An aspartate on a loop between helices marks this site on the anti-anti-sigma factor of Couchioplanes caeruleus, with leucines and arginines on the helices nearby. Nothing here has been tested at the bench: the structures and all effects on binding are model predictions.

Target sequence, possibly one domain of the protein: MAGTNVGRQSPRPLVVTCVRRGGGRQRIRVIGDLDASAVAGFHAKVTPLVAPPARIVELDLVGVGFCDVAGGRELLMLRCQAARQQIRLDLVAAHPAVWFLLHLLDEQAWLLHPGQQ

Starting antibody Fv: VH: DVQLQESGPSLVKPSQTLSLTCSVTGDSVSSKAWSWIRKFPGNRLEYMGYVNVLGVSFYNPSLKSRISITRDTSKNQYYLDLNSVTTEDTATYYCANRSGTYWGQGTLVTVSA VL: DIVLTQSPATLSVTPGNSVSLSCRASQSVGRNLHWYQQKSHESPRLLIKFATQRESGIPSRFSGSGSGTDFTLSINSVETEDFGMYFCQQSTGDTATFGGGTKLEIK

Modelled complex:
């Protein structure tokens, strides 16, 4: 049995960055595939950022080149969490894959910015 | 192939709860987001709210203290309850999906003593 | 609260002529602006979504333009079936609002 790790493979990383802009505003950028295998990592990395003292959170999903129904449901759960905490969660940018998924979930109206497509 | 049909009372007394049902055929109620919209006399439309694919509802702030939108996946229906109605709630009520692709035919509800 | 102001309230046109209907938002809605037609005794019908995207089955004489706060629905060569009410709707955030409507009627 290996003493370090199995196969020396890293899980596919979901990269999350957060830029705080003062006054309770912040922008979260997510890069990577948001599928069933990534949902737990997304939840762990993003959920704490959508909490007080944040008041307005801008979510940027341009870097999410693939998103399945499990990923989409996780996004909607995050939106519901934000609403319960009186935090405005704005979807400000989306990769075409996310846009298509939002169509399937009847949620394309969530995307805010002009010029998105 | 997706069809929506509103049902419920056509006459409701002031202070009562207005309760409407939207029956969905041709698709699962759990696969889309579903709205209630009403049209007042004088052709003014008001968006009342919607229930999303997770069953979580979002409401027009002007109605938030009086409105409930829920669904029943086993009956493939979703519902509107509007509490404490007045004559100003007299309108034609429509069910529709959130993107506005599918609409019911509308049902006129009159609030009168 | 986002207010949508439609103008004119009534627009009289002879079939065959072209018209433009205006919708102005009190604050930016990006491209989250949609156009509906409603004829007497019918349900609303989605024409244009996201400011410029014609819904499937809608004739090419209907087109939308604009972004942010100023939006236009254009109808080239109006046909007799086009008379009725036209509403804009914004759908940013958790809910939506409608404009007051423009009545398109025969001149």

Numbering runs sequentially along each chain. Antibody residues are marked heavy or light, and unmarked residues belong to the target. Each round is compared with the template, the best design so far, which is initially the starting antibody.

## Round 1

Heavy Val53Leu/light Gly93Tyr alters a valine resting on Leu105 and a glycine whose backbone hydrogen-bonds to Arg79. The variant is expected to be a much weaker binder. It cannot be placed reliably on the target, and either enlargement could be responsible.

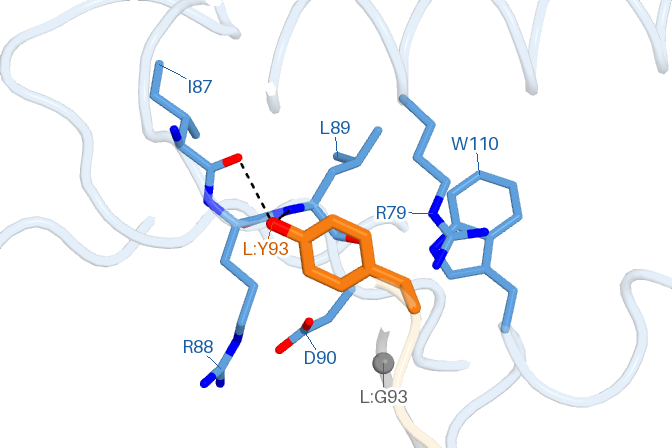
Light Gly93Tyr near Arg79 and Trp110, with the old side chain gray, the new one orange and target residues blue. These views use one predicted model apiece and draw its polar contacts as dashes; a bond that most other predictions lack is treated as absent in the text.

## Round 2

Light Arg31Ala/Gly93Phe replaces an arginine lying against Pro114 and Gly115, along with the same glycine. The pair is predicted to be harmless but no help, so the template stays. Light Ala31 retains Pro114, while light Phe93 trades the hydrogen bond for contact with Arg79 and Trp110, suggesting room for a ring.

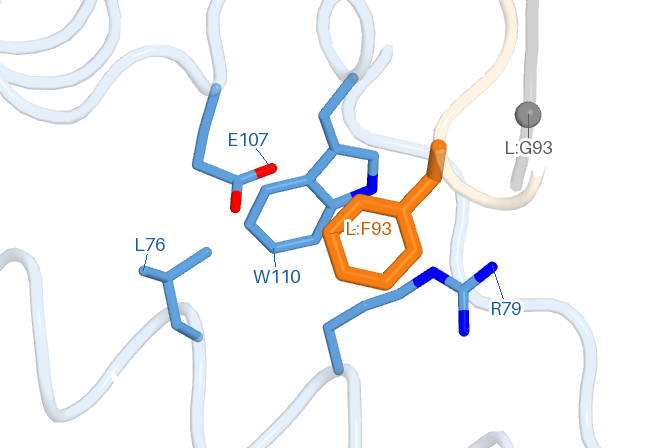
Light Gly93Phe with Leu76, Arg79, Glu107 and Trp110.

## Round 3

In heavy Asn97Lys/heavy Arg98Val/light Thr92Val, both heavy residues start out hydrogen-bonded to Asp106, the arginine through its backbone. That arginine also forms a salt bridge with Glu107, and the threonine touches Leu112. The changes are predicted to impair binding severely. No dependable complex emerges, perhaps because the polar contacts with the acidic pair are disrupted.

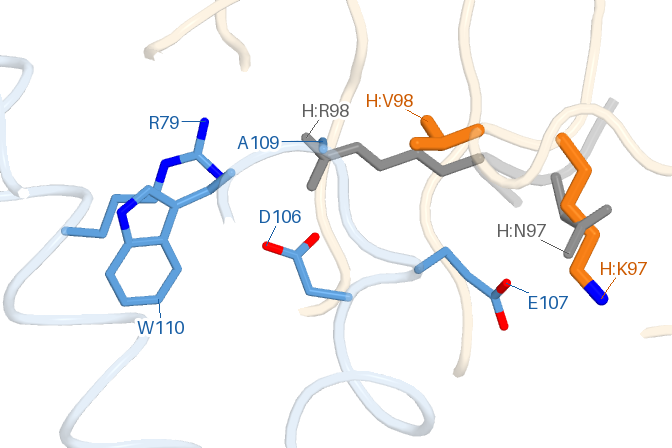
Heavy Asn97Lys/Arg98Val beside Arg79, Asp106 and Glu107.

## Round 4

Heavy Leu54Trp/Val56Ile/Ser99Arg changes the leucine against Arg73, Leu76 and Met77, the valine on Cys80, and a serine hydrogen-bonded to Asp106. This design is predicted to bind far more weakly. Its position is uncertain; three larger side chains may be more than the surface accommodates.

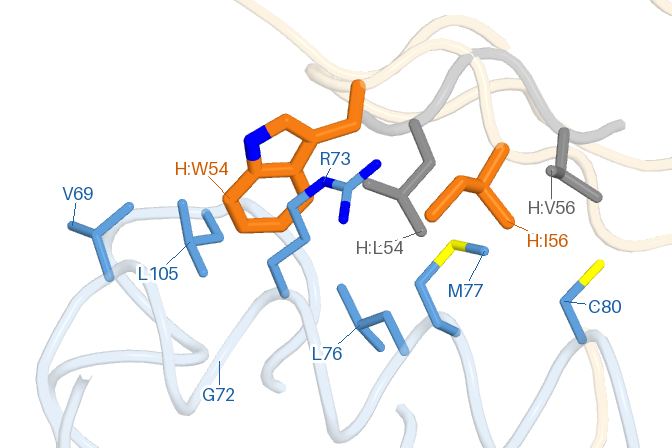
Heavy Leu54Trp/Val56Ile facing Arg73, Leu76, Met77 and Cys80.

## Round 5

Heavy Ser31Ile/light Val29Asp involves residues that only graze Leu104 and Leu112, respectively. The result is expected to be a stronger binder and becomes the template. Heavy Ile31 now brushes Leu105 too, and light Asp29 remains marginal. Heavy Ala33 eases away from Asp106, and light Thr92 from Leu112. These contacts do not explain the gain.

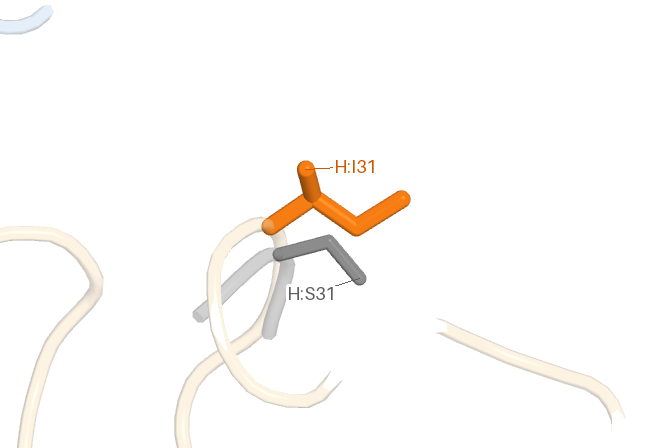
Heavy Ser31Ile, with no target residue close enough to draw.

## Round 6

Heavy Ala33Val/light Ser91Met enlarges an alanine skimming Leu105, Asp106 and Glu107 and a serine skimming Ala109. The combination is predicted to be very harmful. Heavy Val33 presses on Asp106 and Glu107, with a backbone hydrogen bond to the former, and light Met91 rests on Ala109. However, heavy Lys32 and heavy Asn97 lose close contact with Asp106, so the added bulk may displace useful neighbours.

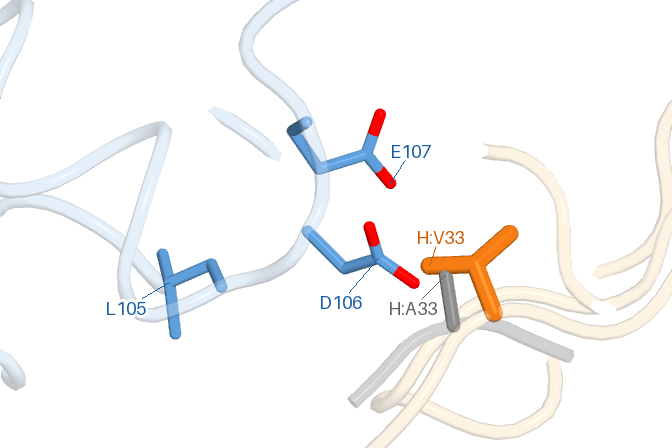
Heavy Ala33Val beside Leu105, Asp106 and Glu107.

## Round 7

Heavy Ile31Gly/light Asp29Val revisits the residues at the margins of Leu104, Leu105 and Leu112. The variant is predicted to bind more weakly and is dropped. Heavy Gly31 keeps its faint contacts, while light Val29 has no lasting one. Any effect is probably indirect, perhaps through loop shape.

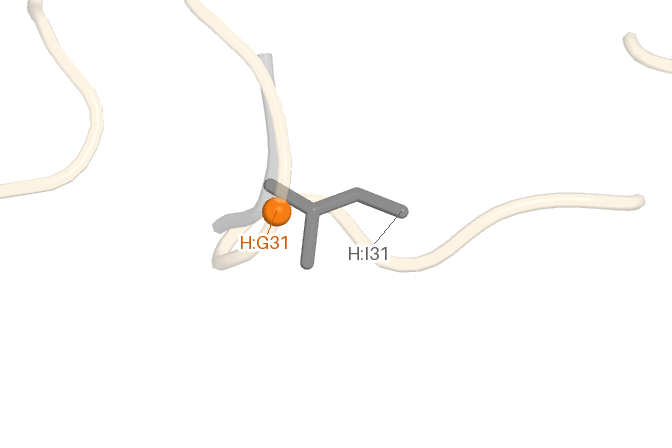
Heavy Ile31Gly, with no target residue within drawing range.

## Round 8

Heavy Val56Leu/Arg98Lys alters the contact with Cys80 and the arginine that bridges to Glu107 near the like-charged Arg79. A much weaker binder is expected. Heavy Leu56 still meets Cys80, but heavy Lys98 scarcely reaches Asp106 and Glu107, and light Phe50 loses Trp99. Positive charge alone may not replace arginine's longer, flat-ended side chain.

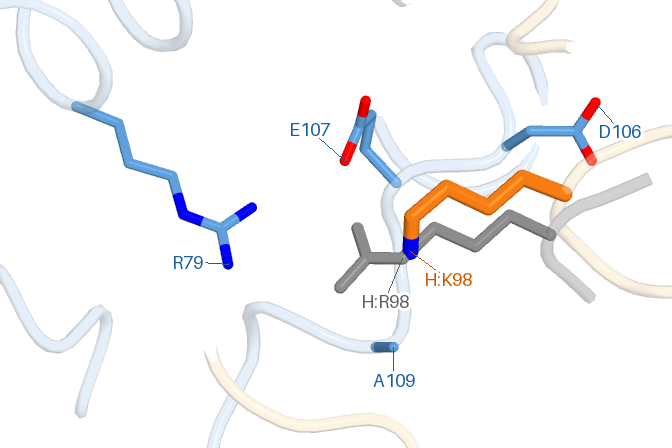
Heavy Arg98Lys with Arg79, Asp106 and Glu107.

## Round 9

Heavy Val53Leu/Arg98Ile returns to the valine on Leu105 and the arginine paired with Glu107. The changes are predicted to be highly harmful. The binding arrangement is unresolved. Isoleucine cannot form a salt bridge, but heavy Val53Leu also featured in round 1, so both are suspect.

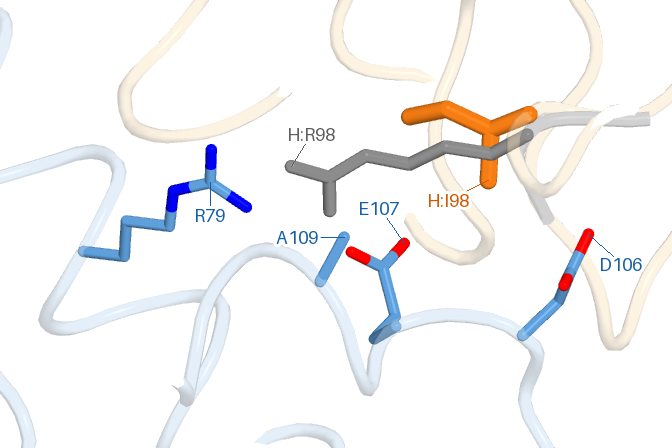
Heavy Arg98Ile near Arg79, Asp106 and Glu107.

## Round 10

Heavy Val29Ile/heavy Ser30Gly/light Gly93Tyr combines two positions lacking persistent target contact with the glycine bonded to Arg79. Together they are predicted to improve binding, and all enter the template. Light Tyr93 lies against Arg79 and Trp110, while the backbone bond and light Asp94's salt bridge to Arg79 disappear. An aromatic ring suits both neighbours, though the heavy changes may contribute. In hindsight, heavy Val53Leu looks the likelier problem in round 1.

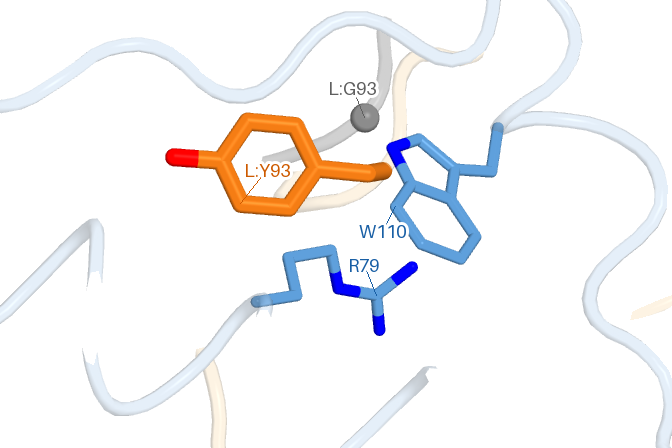
Light Gly93Tyr with Arg79 and Trp110.

## Round 11

Heavy Lys32His/light Asn32Tyr/light Phe50Leu changes three contact residues. The lysine hydrogen-bonds to Leu104's backbone and leans on Asp106, the asparagine bonds to the backbones of Ala109 and Leu111, and the phenylalanine meets Trp99 and Gln108. The design is predicted to bind much more weakly. Without a trustworthy structure, the cause cannot be narrowed down.

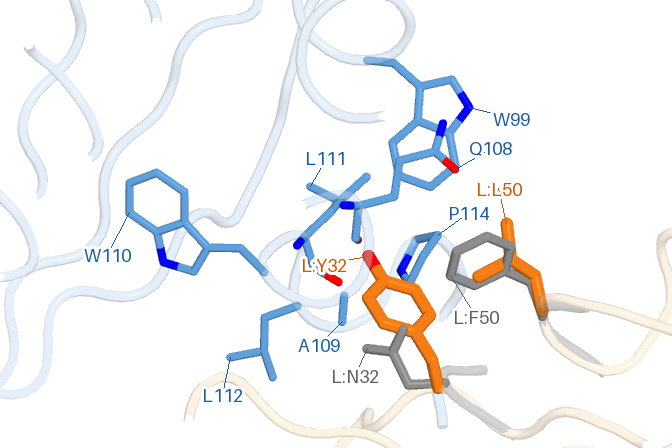
Light Asn32Tyr/Phe50Leu laid onto the template's pose, near Trp99, Gln108, Ala109 and Leu111.

## Round 12

Heavy Leu54Tyr/Asn97Met replaces the leucine on Arg73, Leu76 and Met77 and the asparagine bonded to Asp106. This is predicted to impair binding greatly. Placement is unreliable. Methionine cannot supply asparagine's hydrogen bond, and tyrosine may fit the helix poorly.

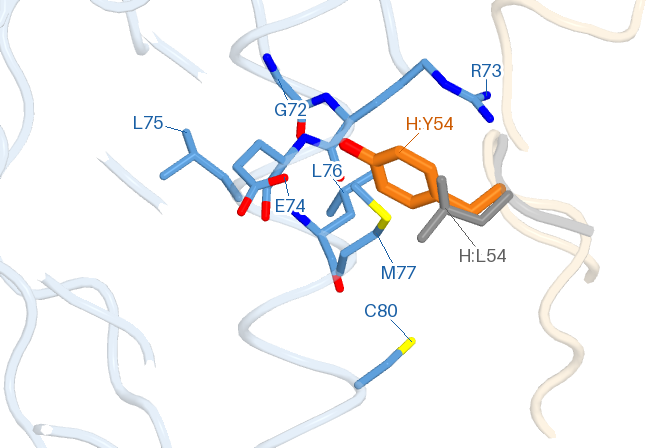
Heavy Leu54Tyr laid onto the template's pose, facing Arg73, Leu76 and Met77.

## Round 13

Heavy Leu54Asp/Ser99His changes that same leucine and the serine bonded to Asp106. The variant is expected to be a far weaker binder. It finds no convincing position. Aspartate would put a charge against Leu76 and Met77, and histidine may crowd Asp106.

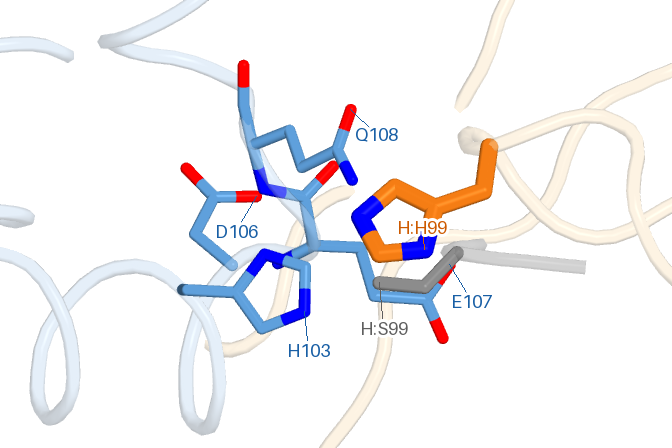
Heavy Ser99His near His103, Asp106, Glu107 and Gln108.

## Round 14

Heavy Asn52Tyr/light Tyr93Phe alters an asparagine at the edge of Arg79 and Glu107 and the ring against Arg79 and Trp110. The prediction is for much weaker binding. The complex is poorly defined. Since light Phe93 was accommodated in round 2, the bulky heavy Tyr52 is the likelier cause.

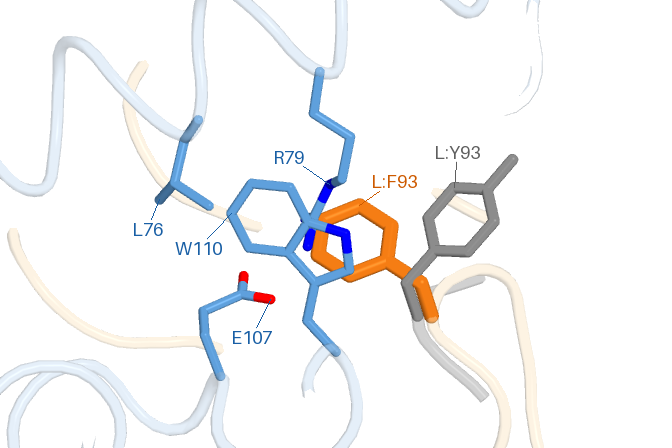
Light Tyr93Phe laid onto the template's pose, beside Arg79 and Trp110.

## Round 15

Heavy Lys32Glu/light Gly30Ser changes the lysine at Leu104 and Asp106 and a glycine brushing His113. The pair is predicted to be very harmful. No reliable fit results. Glutamate may be repelled by Asp106, although the light loop could also need glycine's flexibility.

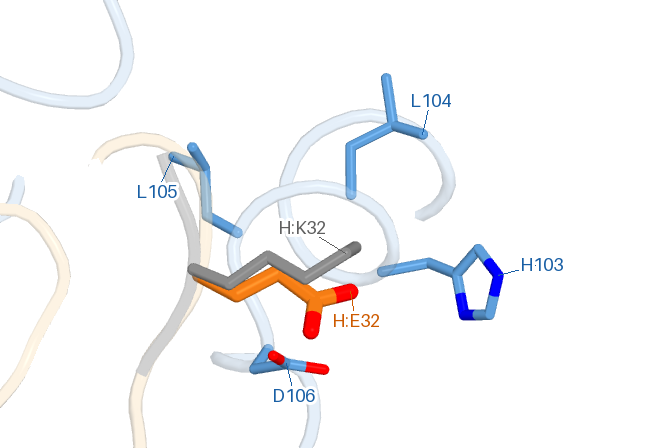
Heavy Lys32Glu laid onto the template's pose, near Leu104 and Asp106.

## Round 16

Heavy Phe58Tyr/light Asn32Val alters a ring grazing Arg79 and the asparagine bonded to the Ala109 and Leu111 backbones. This design is predicted to bind more tightly and becomes the template. Heavy Tyr58 still only grazes Arg79. Light Val32 gives up the bonds and sits against Ala109 and His113, while light Gly30 gains a backbone-to-backbone hydrogen bond with His113. Compact valine may let the loops settle closer, though neither change is isolated.

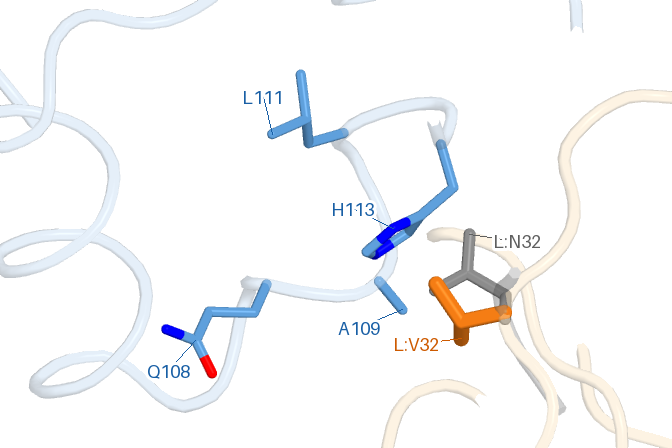
Light Asn32Val with Gln108, Ala109, Leu111 and His113.

## Round 17

Heavy Tyr58Phe/light Asp29Val restores two starting residues at positions marginal to Arg79 and Leu112. A much weaker binder is expected. The antibody shifts, with heavy Phe58 brushing Cys80 and heavy Gly30 gaining a backbone bond to Arg73. Heavy Arg98 loses its close contact with Asp106, light Gly30 its bond to His113, and light Phe50 its contact with Trp99. These peripheral positions may help set the orientation.

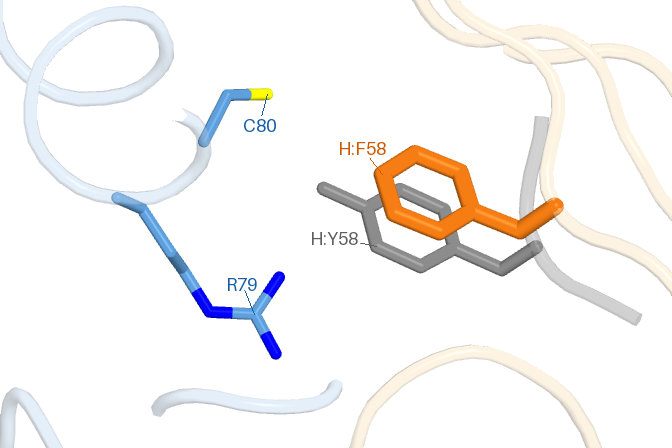
Heavy Tyr58Phe near Arg79 and Cys80.

## Round 18

Heavy Ile29Val/light Asp29Val reverts a residue with no lasting target contact and the aspartate skimming Leu112. The reversal is predicted to impair binding sharply. Light Val29 still skims Leu112, but the antibody moves, bringing heavy Arg71 near the like-charged Arg73. Heavy Ala33's backbone bond to Asp106 goes, as do the same His113 and Trp99 contacts. Light Asp29Val recurs in rounds 7, 17 and 18, which suggests, without isolating it, a supporting role for the aspartate.

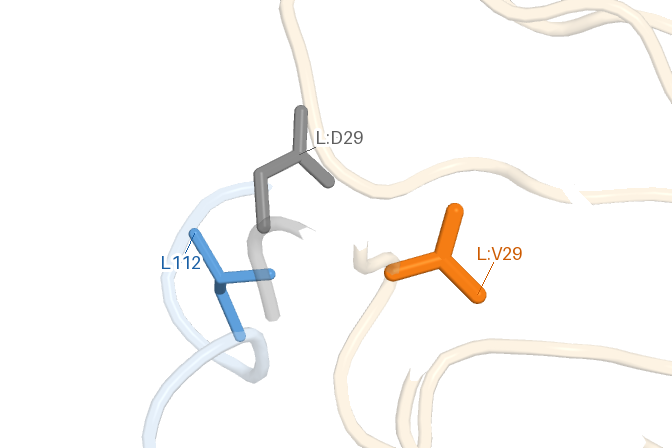
Light Asp29Val near Leu112, with the old binder laid onto the new pose.

## What the target favors

The round 16 design is the best overall and is predicted to bind far more tightly than the start, with a confidently modelled interface. It carries heavy Val29Ile/Ser30Gly/Ser31Ile/Phe58Tyr and light Val29Asp/Asn32Val/Gly93Tyr.

Final sequence: VH: DVQLQESGPSLVKPSQTLSLTCSVTGDSIGIKAWSWIRKFPGNRLEYMGYVNVLGVSYYNPSLKSRISITRDTSKNQYYLDLNSVTTEDTATYYCANRSGTYWGQGTLVTVSA VL: DIVLTQSPATLSVTPGNSVSLSCRASQSDGRVLHWYQQKSHESPRLLIKFATQRESGIPSRFSGSGSGTDFTLSINSVETEDFGMYFCQQSTYDTATFGGGTKLEIK

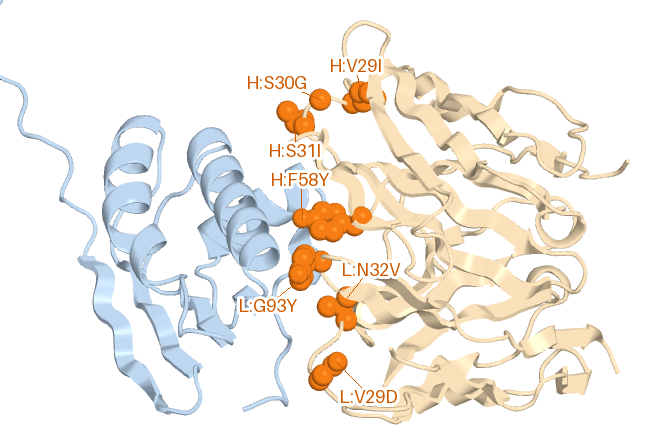
The final complex, with the target pale blue, the binder pale orange and side chains that differ from the start as orange spheres.

The predictions favor surrounding Asp106 with hydrogen bonds from heavy Asn97, heavy Ser99 and the heavy Ala33 backbone, flanked by the long, basic heavy Lys32 and heavy Arg98. On the helices they favor modest aliphatic side chains: heavy Val53 on Leu105, heavy Leu54 on Arg73, Leu76 and Met77, and heavy Val56 on Cys80.

In the light chain, they favor Tyr93 against Arg79 and Trp110, Phe50 against Trp99 and Gln108, and compact light Val32 and Gly30 beside His113. Light Asp29 appears worth keeping despite its slight contact.

Changes were always combined, so individual preferences remain inferences. The predictions argue against extra bulk at heavy 33, 52 to 54, 56 and 99, against acids at heavy 32 or 54, and against replacing heavy Asn97 or heavy Arg98, even when the replacement keeps the arginine's charge.